The target is an ArnR1-like winged helix-turn-helix domain-containing protein from a Thermoprotei archaeon. The site spans helices, strands and loops, and mixes hydrophobic side chains with many lysines and arginines.

Target sequence: MRRGRRSKLEIYASILEAIKRERKCRVTRILLYANLSYDRLIKYLTDLEKAGLIEKEKHNRGVYYRVTAKGDEFLKEYQRIVKFIESFGLRL

Starting antibody Fv: VH: QVQLVQSGAEVKKPGSSVKVSCKASGGTLSGYYVGWVRQAPGQGLEWVGSVDFDNGNPNYARKFQGRVTITADKSSNIAYMELTSLRFEDTAVYYCARYGGGGYYLNSPINNYGMDVWGQGTTVTVSS VL: QSALTQPPSASGSPGQSVTISCTGTYNDDDDDVIVSWYQQHAGKVPKLMIFEEIIRPSGVPDRFSGSKSGNTASLTVSGLQAEDEADYYCSSGDISTNIDVFGGGTKLTVL

Co-folded model of the target and the binder:
């Protein structure tokens, strides 16, 4: 892939990976890891939550994100696709 | 767009009580915290307290503990702040505000960290 | 309640950058303390400019930026414009106790 523009698939995977890095993942941590504007991040988070790949947990005033079992499966399949493509000397 | 509409201005005597309402329109307060902030004439912002709109649990600044009651009515989509034993120094504009921000989806906030929607303010004047 | 210290005033000429500090009792390792910034024009309601130290809400110009280092949060306004003349407040919120506090405010003058 050319630098400067990620596919939606790459962005979804990046967000899922970002959430999995943190035990208590707030929106700022996702923003920093995924390198997105806030407006764009909100759109992708909405997509992922609607698809059942992530969910929000509220603890007092804290809002934290976690990856669901479906989200883990999605990321696992994404990683398999990346490995498959790379085995031909290509990049996703 | 969510808007917060507060009750009208009030003139009160020392020792009395005031109850200010904060009604959301164009959206729900469910899933959000609602905060109360006051501003005396020529002064800065002062946090009074907040409430978890879903479970009604309030939090109060130490200065107001014992004199303030903050409540939520989920059925009417209204938050309230009641301040008792009024003093001259309680003269201020009282704002309600919703904690949260960004896009709204599935009737829950993206966060509960900053006050992103503010009411128009309610002037409370304490005078003899 | 904790106190937040802001300079009472700040100023700059159009096109310059101005940084407003907010010093409290928190530090870099305190994940439970969240800093926000508000703008208030005379006679208007406050407007959220920055939350969680660095994030701009939708509709806030990108010339507003936030940062935090040690016990000090900062709001930087670059490319200063006449409309930026306002009072600016920091706030800290403890998400474990749900207690907030405001700084004393900074009057920003555009020269």

Every structure and outcome here is computed, and none comes from measurement. Numbering is sequential along each chain, and the starting design is the first reference.

## Round 1: heavy-chain 33

The mutation is Y to K at heavy-chain position 33, where tyrosine lies against target K58, N60 and R61. The variant greatly underperforms in silico and cannot be placed reliably on the target. Lysine probably meets repulsion from this basic patch while giving up the ring's packing.

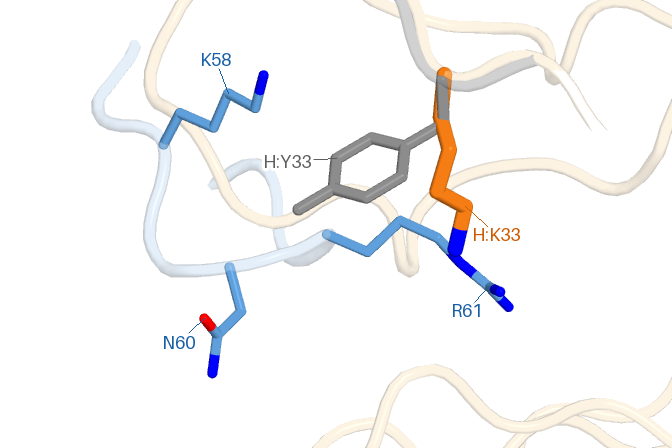
Heavy-chain Y (gray) to K (orange) at position 33, overlaid on the earlier pose, with target K58, N60 and R61 in blue. The close-ups each come from a single predicted structure, whose polar contacts are dashed; only those that persist from model to model count as bonds in the text.

## Round 2: heavy-chain 101, light-chain 100

G to E at heavy-chain position 101 accompanies D to L at light-chain position 100. The glycine grazes target Y38, and the aspartate forms a salt bridge with target R61. A much weaker binder is expected. No dependable pose emerges; the lost charge pair or crowding where glycine sat could be responsible.

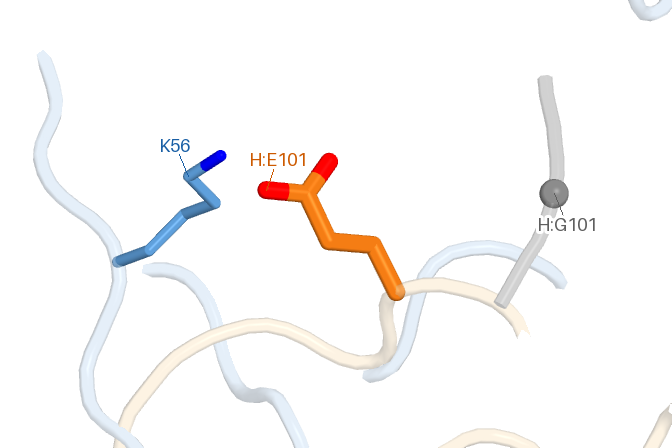
Heavy-chain G to E at position 101, overlaid on the earlier pose, with target K56.

## Round 3: light-chain 53 and 99

The light-chain mutations are E to D at position 53 and I to K at position 99, neither in steady contact with the target. The pair outperforms in silico and becomes the reference. The new residues also lack steady contacts, and heavy-chain S108 loses a backbone hydrogen bond to target K56, so the contacts leave the gain unexplained.

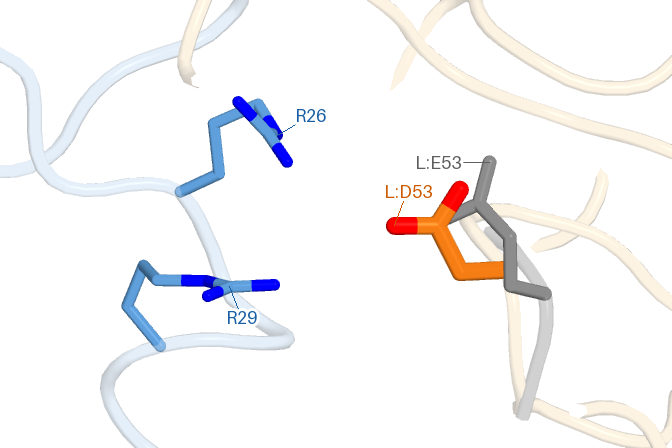
Light-chain E to D at position 53, with target R26 and R29.

## Round 4: light-chain 93

G to Y at light-chain position 93 replaces a residue that only brushes target R61. The variant is expected to be a stronger binder and is carried forward. Tyrosine packs against R61 and hydrogen-bonds to its backbone, plausibly filling unused space. The pose shifts, bringing heavy-chain P109 onto target I42 and breaking the salt bridge between heavy-chain D52 and target K58.

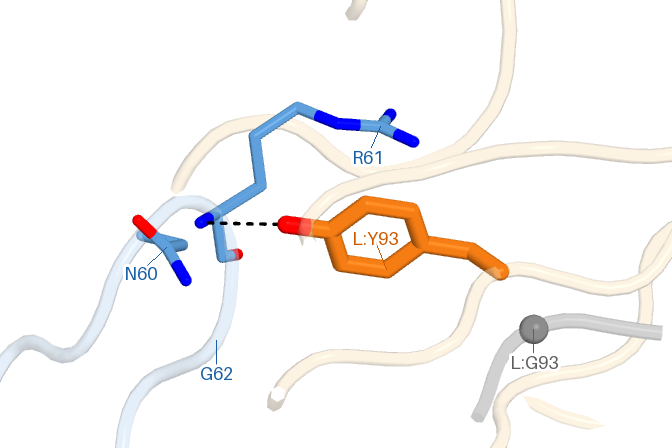
Light-chain G to Y at position 93, with target N60, R61 and G62.

## Round 5: heavy-chain 110, light-chain 53

This round combines I to L at heavy-chain position 110 with D to L at light-chain position 53. The isoleucine contacts target V27, Y38 and I42, and the aspartate now pairs with target R26. Performance in silico is about level, and the reference stays. Heavy-chain L110 meets target K58 instead, and the salt bridge disappears. New contacts from light-chain D31 to target K24 and R26 may compensate.

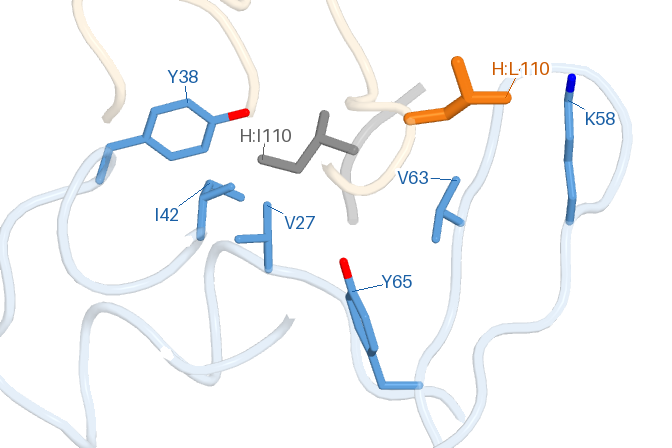
Heavy-chain I to L at position 110, with target V27, Y38, I42 and K58.

## Round 6: heavy-chain 112, light-chain 95

N to Y at heavy-chain position 112 joins I to V at light-chain position 95. The asparagine touches target R61; the isoleucine touches target H59, G62 and Y64 and makes a backbone hydrogen bond to N60. This design outperforms in silico and takes over as the reference.

Heavy-chain Y112 spreads across target K58, R61 and V63, with a backbone hydrogen bond to R61, while valine keeps all but the Y64 contact. Heavy-chain Y33 also engages target K58 again. Broader aromatic packing is a likely reason, although neither mutation is tested alone.

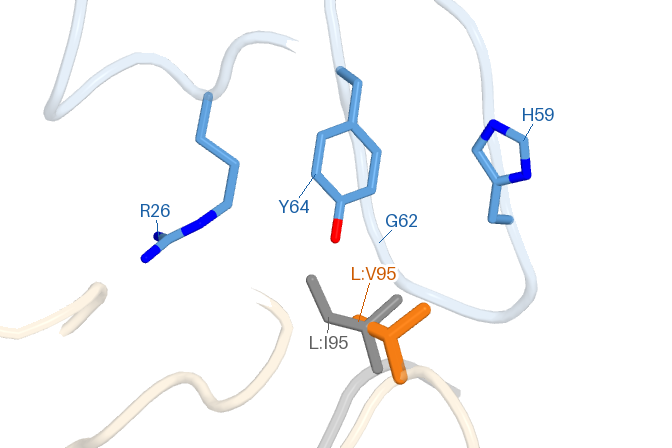
Light-chain I to V at position 95, with target H59, G62 and Y64.

## Round 7: heavy-chain 104 and 106

The heavy-chain mutations are Y to S at position 104, which has no steady target contact, and L to S at position 106, which rests on target T46 and K50. The variant is expected to be a weaker binder and is dropped. Neither serine holds a contact, suggesting that leucine's packing on the helix is missed.

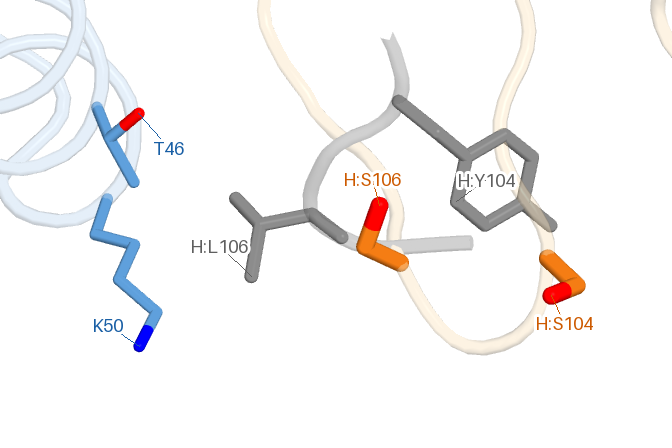
Heavy-chain Y to S at position 104 and L to S at position 106, with target T46 and K50.

## Round 8: light-chain 34

I to P at light-chain position 34 alters a residue lying against target R26. In silico, it underperforms by a wide margin. Proline still touches R26, but the pose shifts and heavy-chain Y33 and Y112 stop packing against target K58. Its constrained backbone may reshape the loop.

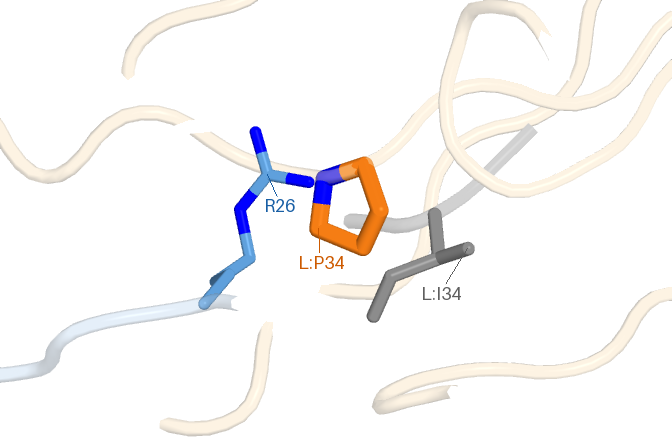
Light-chain I to P at position 34, with target R26.

## Round 9: light-chain 97

The mutation is T to S at light-chain position 97, which has no lasting target contact. A weaker binder is expected, so the reference stands. Serine has no lasting contact either, and the interface offers no explanation.

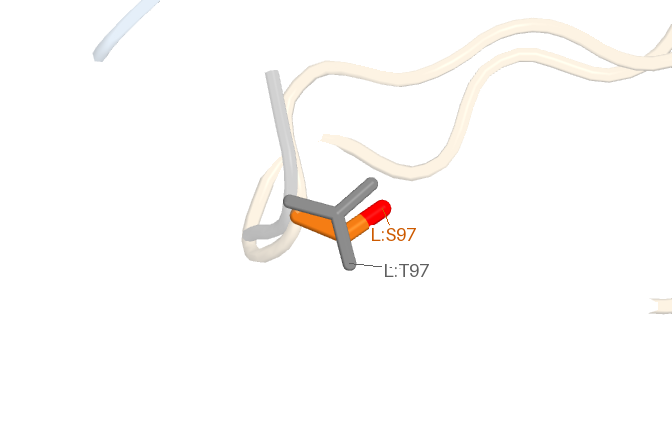
Light-chain T to S at position 97, with no target residue close enough to draw.

## Round 10: light-chain 53 and 93

D to T at light-chain position 53 comes with Y to V at light-chain position 93. The old residues engage target R26 and R61, respectively. The pair falls far below the reference in silico. Threonine loses the salt bridge, valine scarcely reaches R61, and heavy-chain Y112 and Y113 lose hydrogen bonds. Since round 5 tolerates losing that bridge, the missing tyrosine is the likelier cause, though it is not isolated.

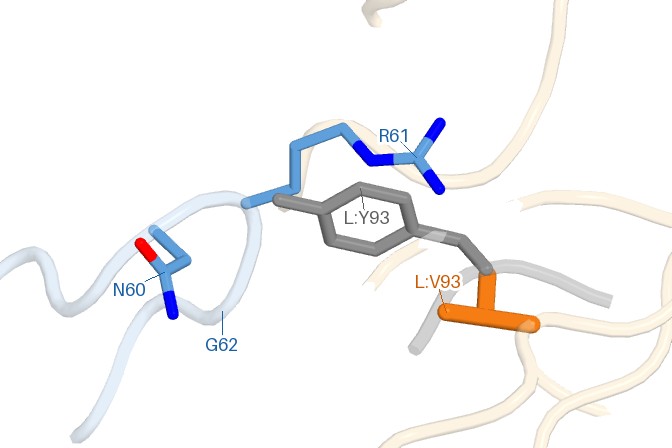
Light-chain Y to V at position 93, with target N60, R61 and G62.

## Round 11: light-chain 31 and 93

The light-chain mutations are D to W at position 31 and Y to S at position 93. The aspartate forms salt bridges with target R26 and R29, and the tyrosine holds target R61. The result is expected to be a much weaker binder. Tryptophan settles against target K24 and H59, while serine only skims R61. The new packing apparently cannot replace the lost interactions.

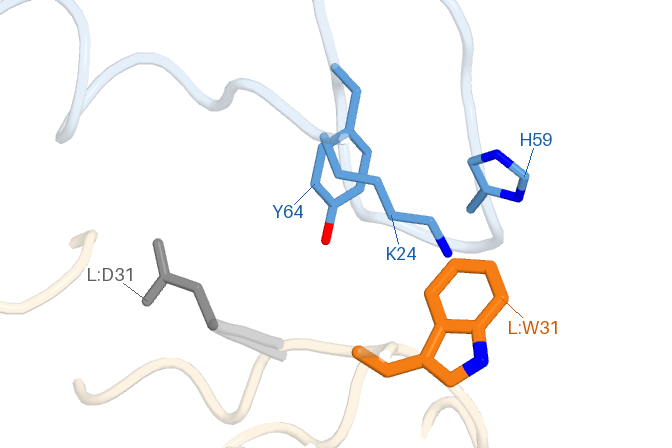
Light-chain D to W at position 31, with the old binder overlaid on the new pose and target K24, H59 and Y64.

## Round 12: light-chain 31 and 55

D to Y at light-chain position 31 is paired with I to T at light-chain position 55. The aspartate bridges target R26 and R29; the isoleucine sits on target L31 and Y38. The variant greatly underperforms in silico. Tyrosine makes only glancing contacts, and threonine retains just Y38. Lost charge pairing and reduced hydrophobic contact may both contribute.

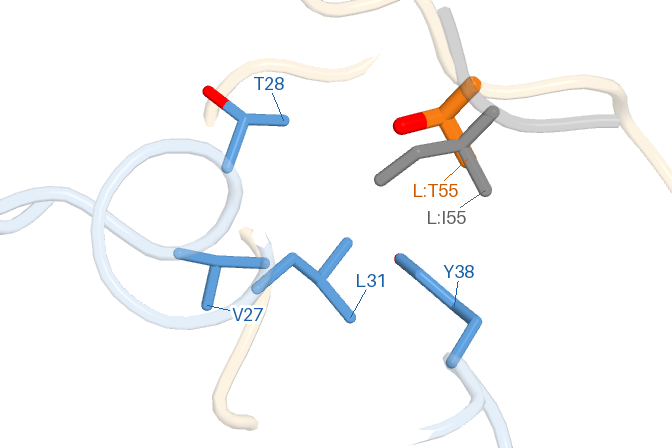
Light-chain I to T at position 55, with target T28, L31 and Y38.

## Round 13: heavy-chain 33, light-chain 93

Y to D is introduced at both heavy-chain position 33 and light-chain position 93. Both rings contact target R61, and the first also holds target K58. Expected binding is far weaker, and no reliable pose results. This suggests that negative charge cannot substitute for aromatic packing here, even beside basic residues.

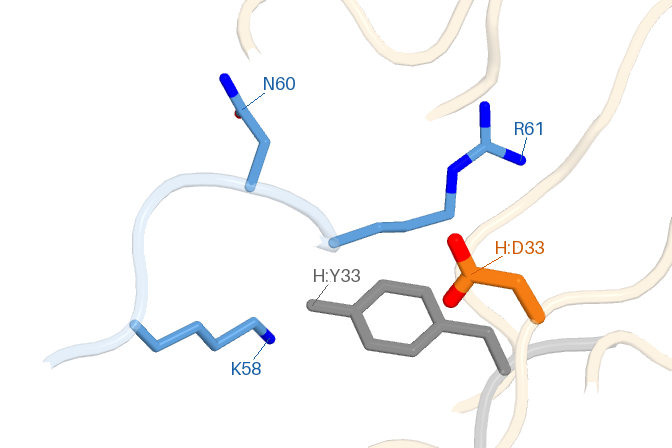
Heavy-chain Y to D at position 33, with target K58, N60 and R61.

## Round 14: heavy-chain 106, light-chain 96

L to R at heavy-chain position 106 accompanies S to F at light-chain position 96. The leucine contacts target T46 and K50, and the serine grazes target N60. The combination underperforms heavily in silico. Arginine finds no steady partner, and phenylalanine only brushes target K24 and N60. As in round 7, lost helix packing may matter, perhaps compounded by repulsion from K50.

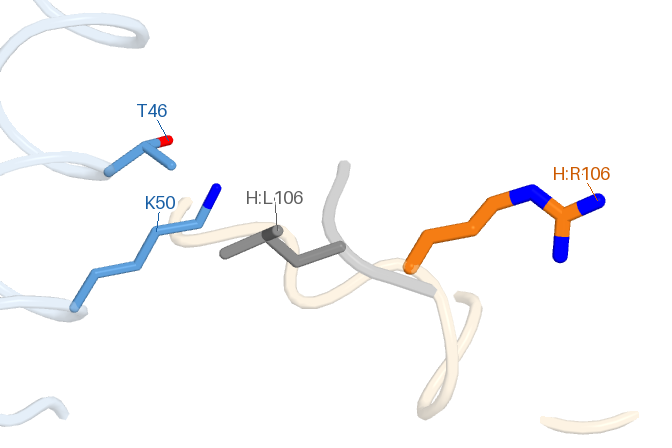
Heavy-chain L to R at position 106, with target T46 and K50.

## Round 15: light-chain 54

I to K at light-chain position 54 changes a residue resting on target T28. The variant is expected to be a far weaker binder. Lysine keeps that contact, but heavy-chain Y33 and Y112 release target K58. Added positive charge near target R26 and R29 may unsettle the interface.

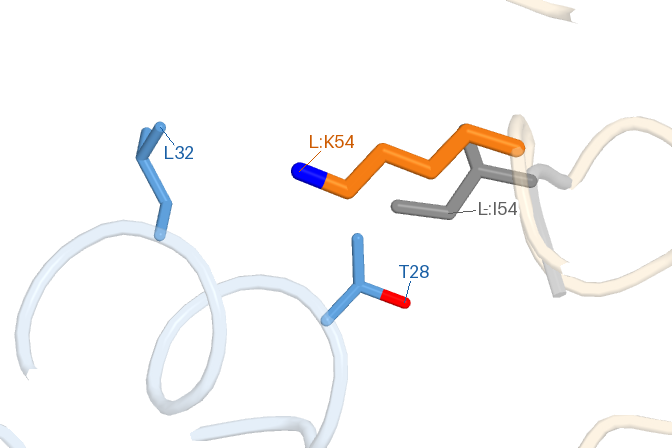
Light-chain I to K at position 54, with target T28 and L32.

## Final design

The round 6 design is the best overall and far outperforms the start in silico, with a moderately confident predicted interface. It carries heavy-chain Y112 and light-chain D53, Y93, V95 and K99.

Final sequence: VH: QVQLVQSGAEVKKPGSSVKVSCKASGGTLSGYYVGWVRQAPGQGLEWVGSVDFDNGNPNYARKFQGRVTITADKSSNIAYMELTSLRFEDTAVYYCARYGGGGYYLNSPINYYGMDVWGQGTTVTVSS VL: QSALTQPPSASGSPGQSVTISCTGTYNDDDDDVIVSWYQQHAGKVPKLMIFEDIIRPSGVPDRFSGSKSGNTASLTVSGLQAEDEADYYCSSYDVSTNKDVFGGGTKLTVL

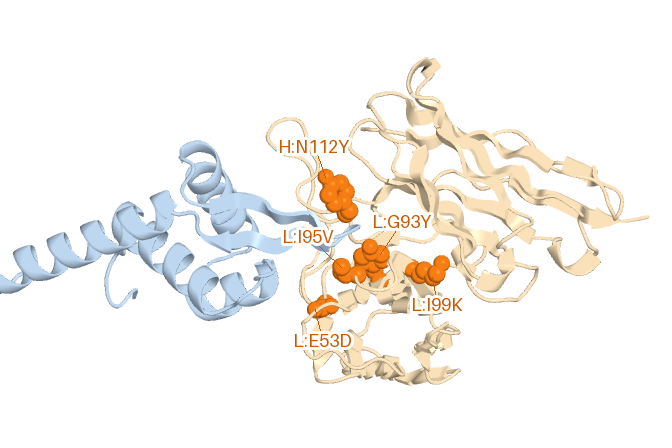
The final complex, with the target pale blue, the binder pale orange and the mutated side chains as orange spheres.

## What the predictions favor

Around target K58 and R61, the predictions favor tyrosines at heavy-chain positions 33 and 112 and light-chain position 93, with light-chain D100 supplying a salt bridge. Single mutations support positions 33 and 93 most directly.

Near target R26 and R29, they favor acidic residues, notably light-chain D31, while light-chain D53 appears more replaceable. The helical surfaces seem to suit aliphatic side chains at heavy-chain positions 106 and 110 and light-chain positions 54 and 55, though most of this evidence comes from paired mutations.

The predictions argue against lysine at heavy-chain position 33 or light-chain position 54, proline at light-chain position 34, and exchanging the tyrosines around target R61 for small or acidic residues.